Engineer: The target is an HTH hxlR-type domain-containing protein from the Terrabacteria group.

Target sequence: MATKNSMFQCPVEAALSLLGGKYKCIILWHLLERTHRYSELQRVIPQATPKMLTQQLRELEESGVIQRKVYPVVPPKTEYSLTEFGLTLAPIIESMCDWGKTYMPDRILPKETSCN

Starting minibinder: SAEPARRLVEWLFMMLDRRDVSERRVRRLERRFRRLMQFIGNYSPEDQAEFRRYYREFERRAREVLRRLRAR

Analyst: None of these binders has been made or assayed, so every structure and binding effect is a prediction.

Engineer: Binder Leu8, in helix 1, rests against target Leu87 and Pro91. What does Leu8Thr do?

Analyst: It is predicted to diminish binding, and no reliable pose emerges. Threonine is shorter and more polar, so it probably covers that hydrophobic patch poorly.

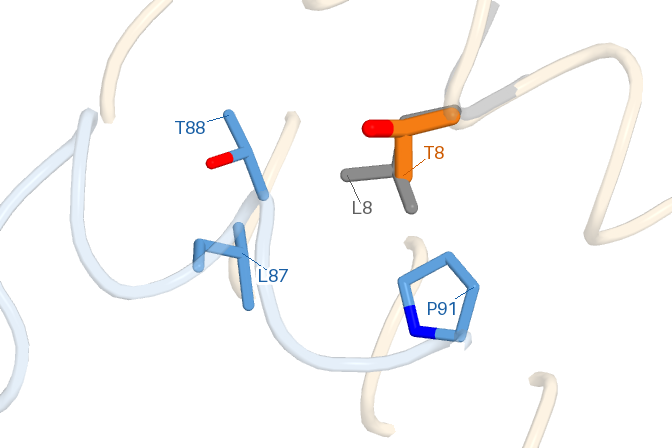
Leu8Thr near target Leu87, Thr88 and Pro91, with the old side chain gray, the new one orange and target residues blue. The close-ups each come from a single predicted structure, whose polar contacts are dashed; the text follows the consensus of the predictions, so the two can differ.

Engineer: Binder Ser1 has no stable contact with the target. How does Ser1Gly fare?

Analyst: Predicted affinity is about the same. Glycine finds no lasting partner either, and the working design keeps serine.

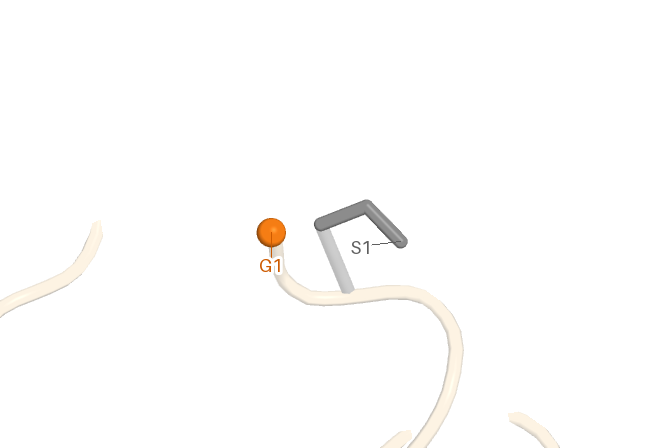
Ser1Gly, with no target residue near enough to show.

Engineer: In helix 2, binder Arg24 lies against target Asn116. What about Arg24Gly?

Analyst: The rank holds level, so it is not adopted. Glycine only grazes Asn116, while binder Arg28 gains contact with target Cys115. The long side chain at 24 seems dispensable.

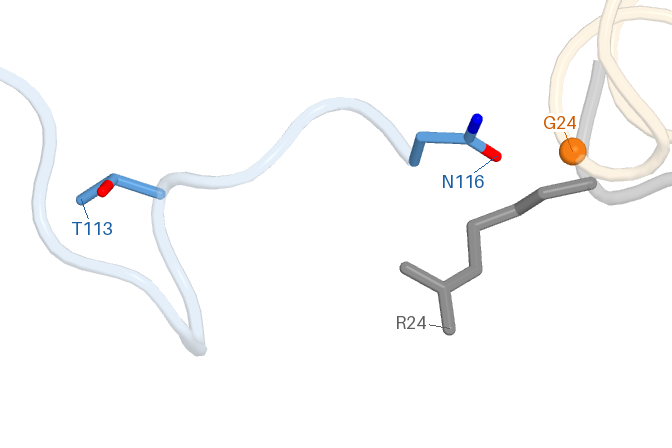
Arg24Gly beside target Thr113 and Asn116.

Engineer: And Ser22Thr, at a binder loop position with no persistent target contact?

Analyst: Predicted binding is essentially unchanged. Threonine forms no steady contact either, and serine stays.

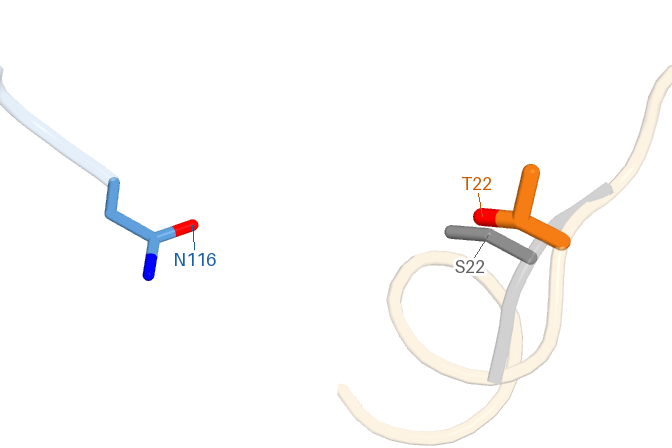
Ser22Thr near target Asn116.

Engineer: Suppose Arg24Thr comes with Arg25Leu. Binder Arg24 touches target Asn116, while Arg25 forms salt bridges to target Glu94 and Asp98, close to the positive Lys101.

Analyst: That design ranks about the same and is set aside. Thr24 still meets Asn116, Leu25 just brushes Glu94, and binder Arg18 picks up a salt bridge to Asp98. That bridge, and less repulsion from Lys101, may offset the losses.

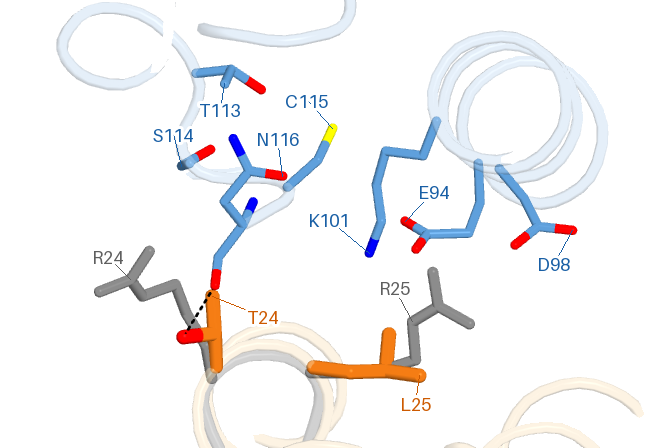
Arg24Thr and Arg25Leu with target residues including Glu94, Asp98, Lys101 and Asn116.

Engineer: Back at binder Leu8, which sits on target Leu87 and Pro91, what happens with Leu8Asp?

Analyst: Predicted affinity decreases, and the binder cannot be placed with confidence. Burying a charge there is likely costly. As with threonine, a short polar group seems a poor stand-in for leucine.

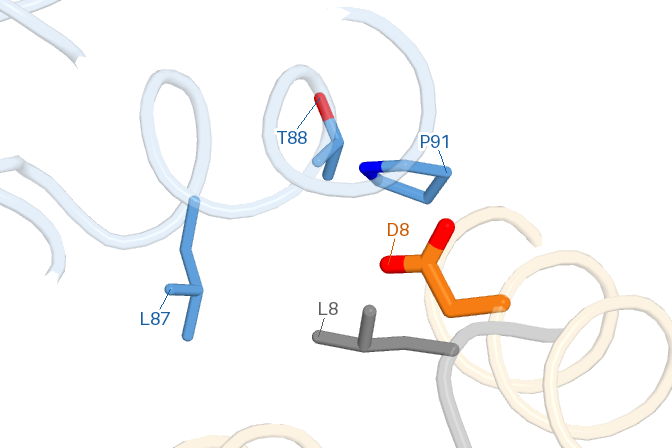
Leu8Asp beside target Leu87, Thr88 and Pro91.

Engineer: How about Trp11Leu with Arg25Gln? Binder Trp11 covers target Ala90, Pro91 and Glu94, and Arg25 pairs with target Glu94 and Asp98.

Analyst: The pair is inferior by the score and yields no trustworthy pose. Losing the broad indole ring is a plausible cause, since an earlier design tolerates losing Arg25, but neither substitution is isolated.

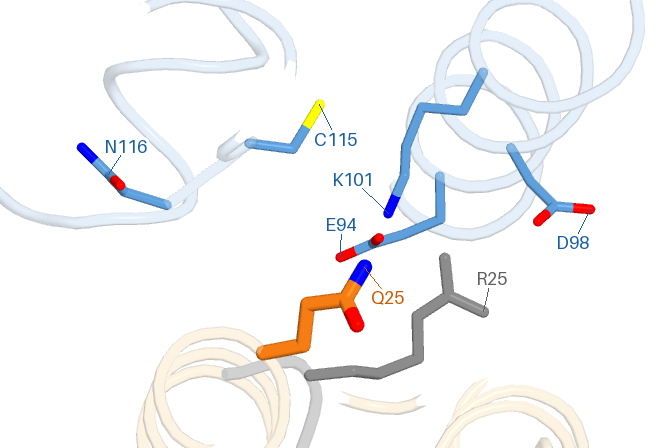
Arg25Gln with target residues including Glu94, Asp98 and Lys101.

Engineer: Binder Phe39, in helix 2, presses against target Thr83, Glu84 and Leu87. What comes of Phe39Ser?

Analyst: Predicted binding is weaker, with the pose left uncertain. Serine is probably too small to replace the ring's packing surface.

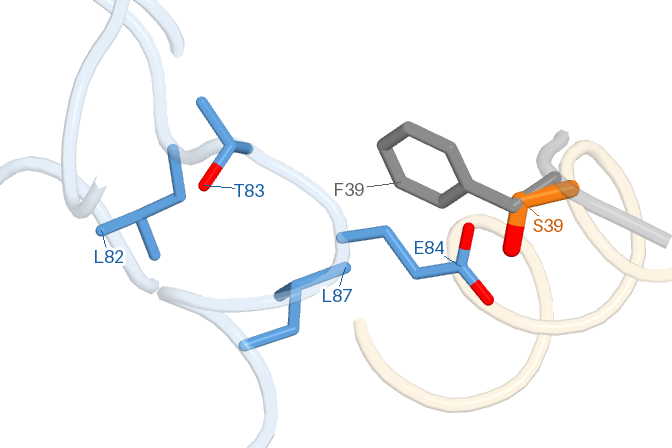
Phe39Ser near target Leu82, Thr83, Glu84 and Leu87.

Engineer: And Phe39Glu, replacing the same ring against those same residues?

Analyst: It ranks lower, again without a dependable pose. Glutamate removes the aromatic surface and may also repel target Glu84. The starting sequence remains the working design.

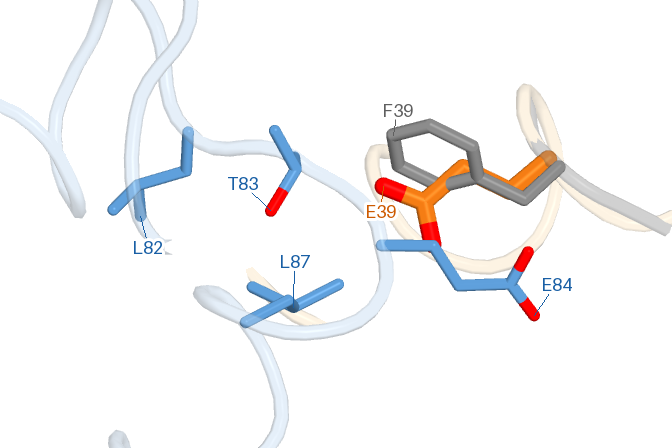
Phe39Glu laid onto the earlier design's pose, beside target Leu82, Thr83, Glu84 and Leu87.

Engineer: Now take Ser22Thr, Arg24Gly and Arg32Tyr together. Binder Ser22 has no steady partner, Arg24 touches target Asn116, and Arg32, in helix 2, lies on target Leu32 and forms a salt bridge with Glu33.

Analyst: Predicted affinity increases greatly, and this becomes the working design. Tyr32 fits against target Leu32, Ala90 and Glu94 and hydrogen-bonds to Glu94. Thr22 and Gly24 skim Asn116, while binder Arg31 trades its salt bridge with target Glu33 for packing. Tyrosine plausibly suits this site by offering a ring to the nonpolar surface and a hydroxyl to the acid. The other two substitutions are neutral separately, but Arg32Tyr is not isolated, so the gain belongs to the trio.

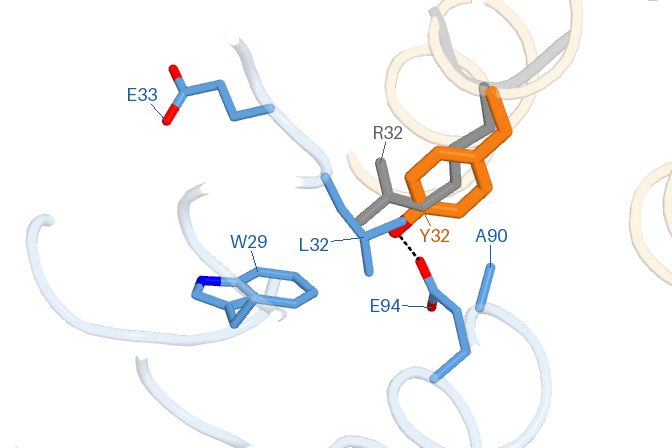
Arg32Tyr among target Trp29, Leu32, Glu33, Ala90 and Glu94.

Engineer: What about Trp11Phe, Tyr32Leu and Phe39His? Binder Trp11 covers target Ala90, Pro91 and Glu94, Tyr32 has the contacts just described, and Phe39 now meets target Thr83 and Glu84.

Analyst: That design ranks far lower. Each position retains only part of its footprint: Phe11 touches target Pro91 and Glu94, the new leucine only target Leu32, and His39 only target Glu84. Binder Leu36 loses target Leu87 and binder Arg31 loses Glu33, although binder Arg28 gains interactions with target Trp29, Glu33 and Glu94. Reduced packing and the missing tyrosine hydrogen bond probably contribute, in unknown shares.

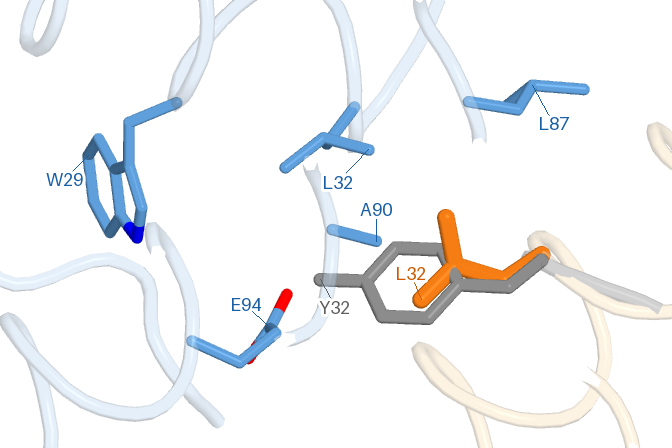
Tyr32Leu among target Trp29, Leu32, Leu87, Ala90 and Glu94.

Engineer: Binder Arg28, in helix 2, leans on target Trp29, forms a salt bridge with Glu94 near Lys101, and hydrogen-bonds to the backbone of Cys115 and Asn116. How does Arg28Tyr compare?

Analyst: It is predicted to diminish binding. Tyr28 touches target Glu33 and hydrogen-bonds to Glu94, while binder Tyr32 gives up its own Glu94 bond and engages target Leu87. Binder Arg25 loses its bridge to Asp98, though binder Arg31 regains one to Glu33. Arginine's charge and reach appear to support a network that tyrosine rearranges.

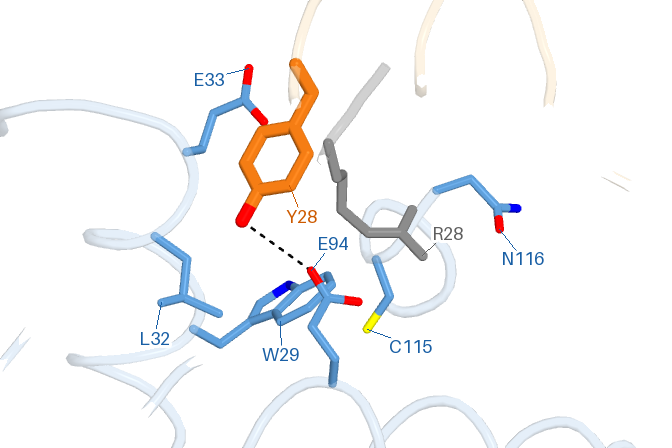
Arg28Tyr with target residues including Trp29, Glu33, Glu94 and Cys115.

Engineer: Consider Leu8Met with Tyr43Asp. Binder Leu8 contacts target Leu87 and Pro91, and Tyr43, in a binder loop, hydrogen-bonds to target Glu84.

Analyst: By the score, this is inferior to the working design. Met8 keeps both contacts and adds target Thr88, whereas Asp43 has no stable partner. The lost bond, or an acid near Glu84, could be responsible, but methionine's effect cannot be separated.

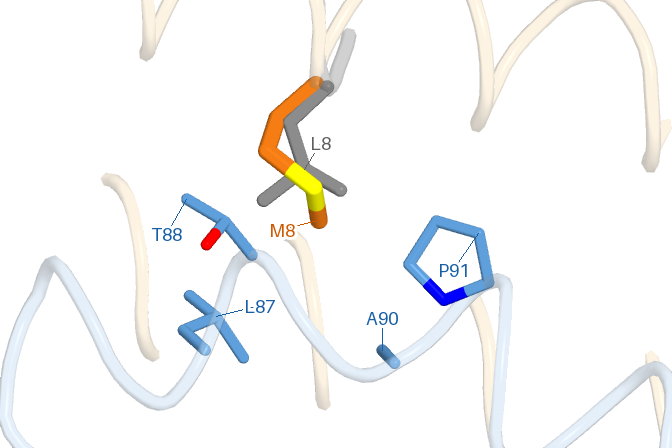
Leu8Met beside target Leu87, Thr88, Ala90 and Pro91.

Engineer: Neither binder Arg7 in helix 1 nor Glu64 in helix 3 consistently touches the target. What do Arg7Pro and Glu64Ala do?

Analyst: Together they are predicted to boost binding, and both enter the working design. Neither new residue makes a steady target contact, so the contacts do not explain the gain. Proline usually disrupts helices, which makes this hard to generalize.

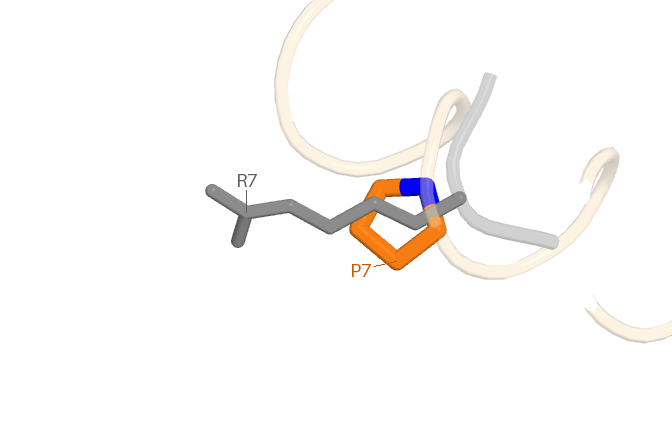
Arg7Pro, with no target residue within drawing distance.

Engineer: Binder Arg35, in helix 2, hydrogen-bonds to the backbone of target Leu31 and Leu32 and rests on Leu87. What about Arg35Met?

Analyst: Predicted binding is stronger, and the substitution is carried forward. Met35 gives up the hydrogen bonds and nestles against target Leu32 and Leu87. A flexible, uncharged side chain probably suits those leucines better than a charged one.

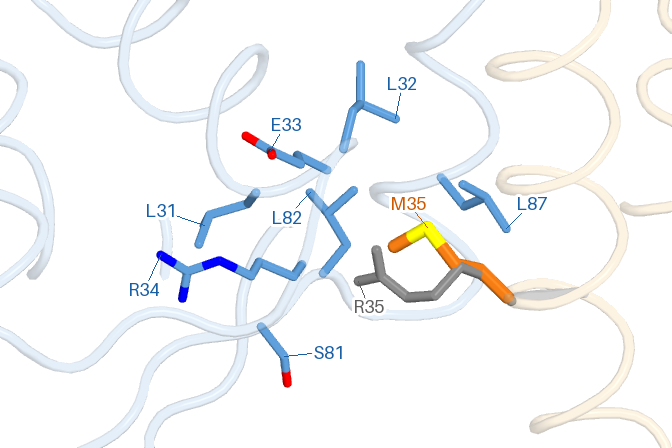
Arg35Met with target residues including Leu31, Leu32 and Leu87.

Engineer: How do Leu8Tyr, Arg28Lys and Arg31Leu fare together? Binder Leu8 sits on target Leu87 and Pro91, and Arg28 engages target Trp29, Glu94 and the Cys115 backbone. Binder Arg31 lies against target Glu33 and hydrogen-bonds to the backbone there and at Leu32.

Analyst: Predicted affinity decreases, so none is kept. Tyr8 adds target Thr88, and Lys28 retains Trp29 and the Glu94 salt bridge but loses the Cys115 bond. Binder Leu31 keeps only the Glu33 packing, and binder Leu36 parts from target Leu87. The missing backbone bonds may matter, as may tyrosine's bulk, but no single cause is isolated.

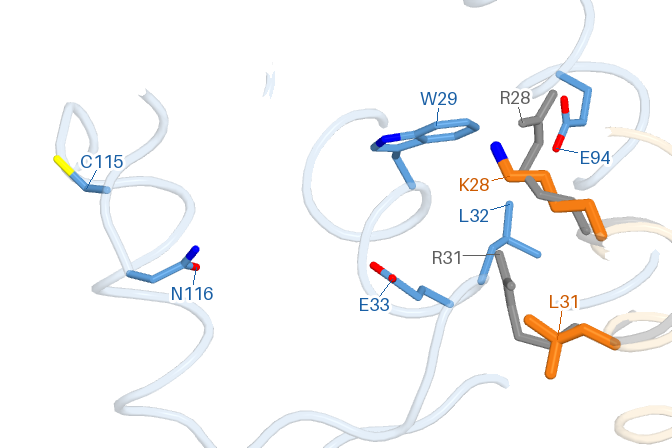
Arg28Lys and Arg31Leu with target residues including Trp29, Leu32, Glu33, Glu94 and Cys115.

Engineer: Which design is best overall?

Analyst: The one carrying Arg7Pro, Ser22Thr, Arg24Gly, Arg32Tyr, Arg35Met and Glu64Ala. It ranks far higher than the start, and its interface is confidently predicted.

Final sequence: SAEPARPLVEWLFMMLDRRDVTEGRVRRLERYFRMLMQFIGNYSPEDQAEFRRYYREFERRARAVLRRLRAR

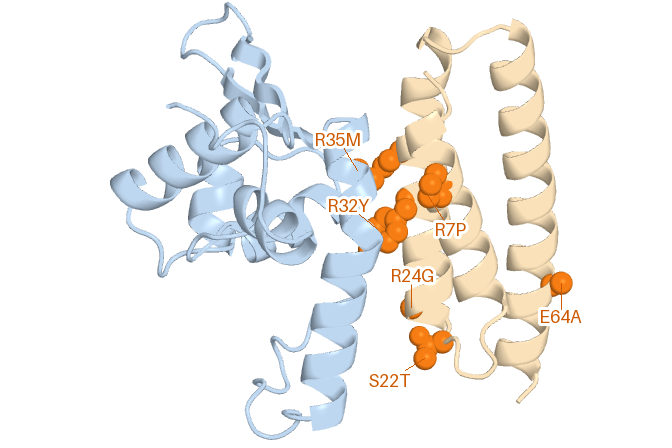
The final complex, with the target pale blue, the binder pale orange and side chains that differ from the start as orange spheres.

Engineer: So what does this target want from a binder?

Analyst: The predictions favor hydrophobic cover over target Leu32, Leu87, Ala90 and Pro91, supplied by binder Leu8, Trp11, Tyr32, Met35 and Leu36, with Tyr32 also hydrogen-bonding to target Glu94. Around that patch, they favor binder Phe39 and Tyr43 beside target Glu84, and arginines at binder positions 28 and 31, which reach the target's backbone. Binder Arg28 also pairs with Glu94, as does Arg25, though positions 24 and 25 look more tolerant.

They disfavor short polar residues at binder position 8, serine or glutamate at 39, and tyrosine at 28. From combined substitutions, and so less certainly, they also argue against shrinking the aromatics at 11, 32 and 39, or giving up the hydrogen bonds at 28, 31 and 43.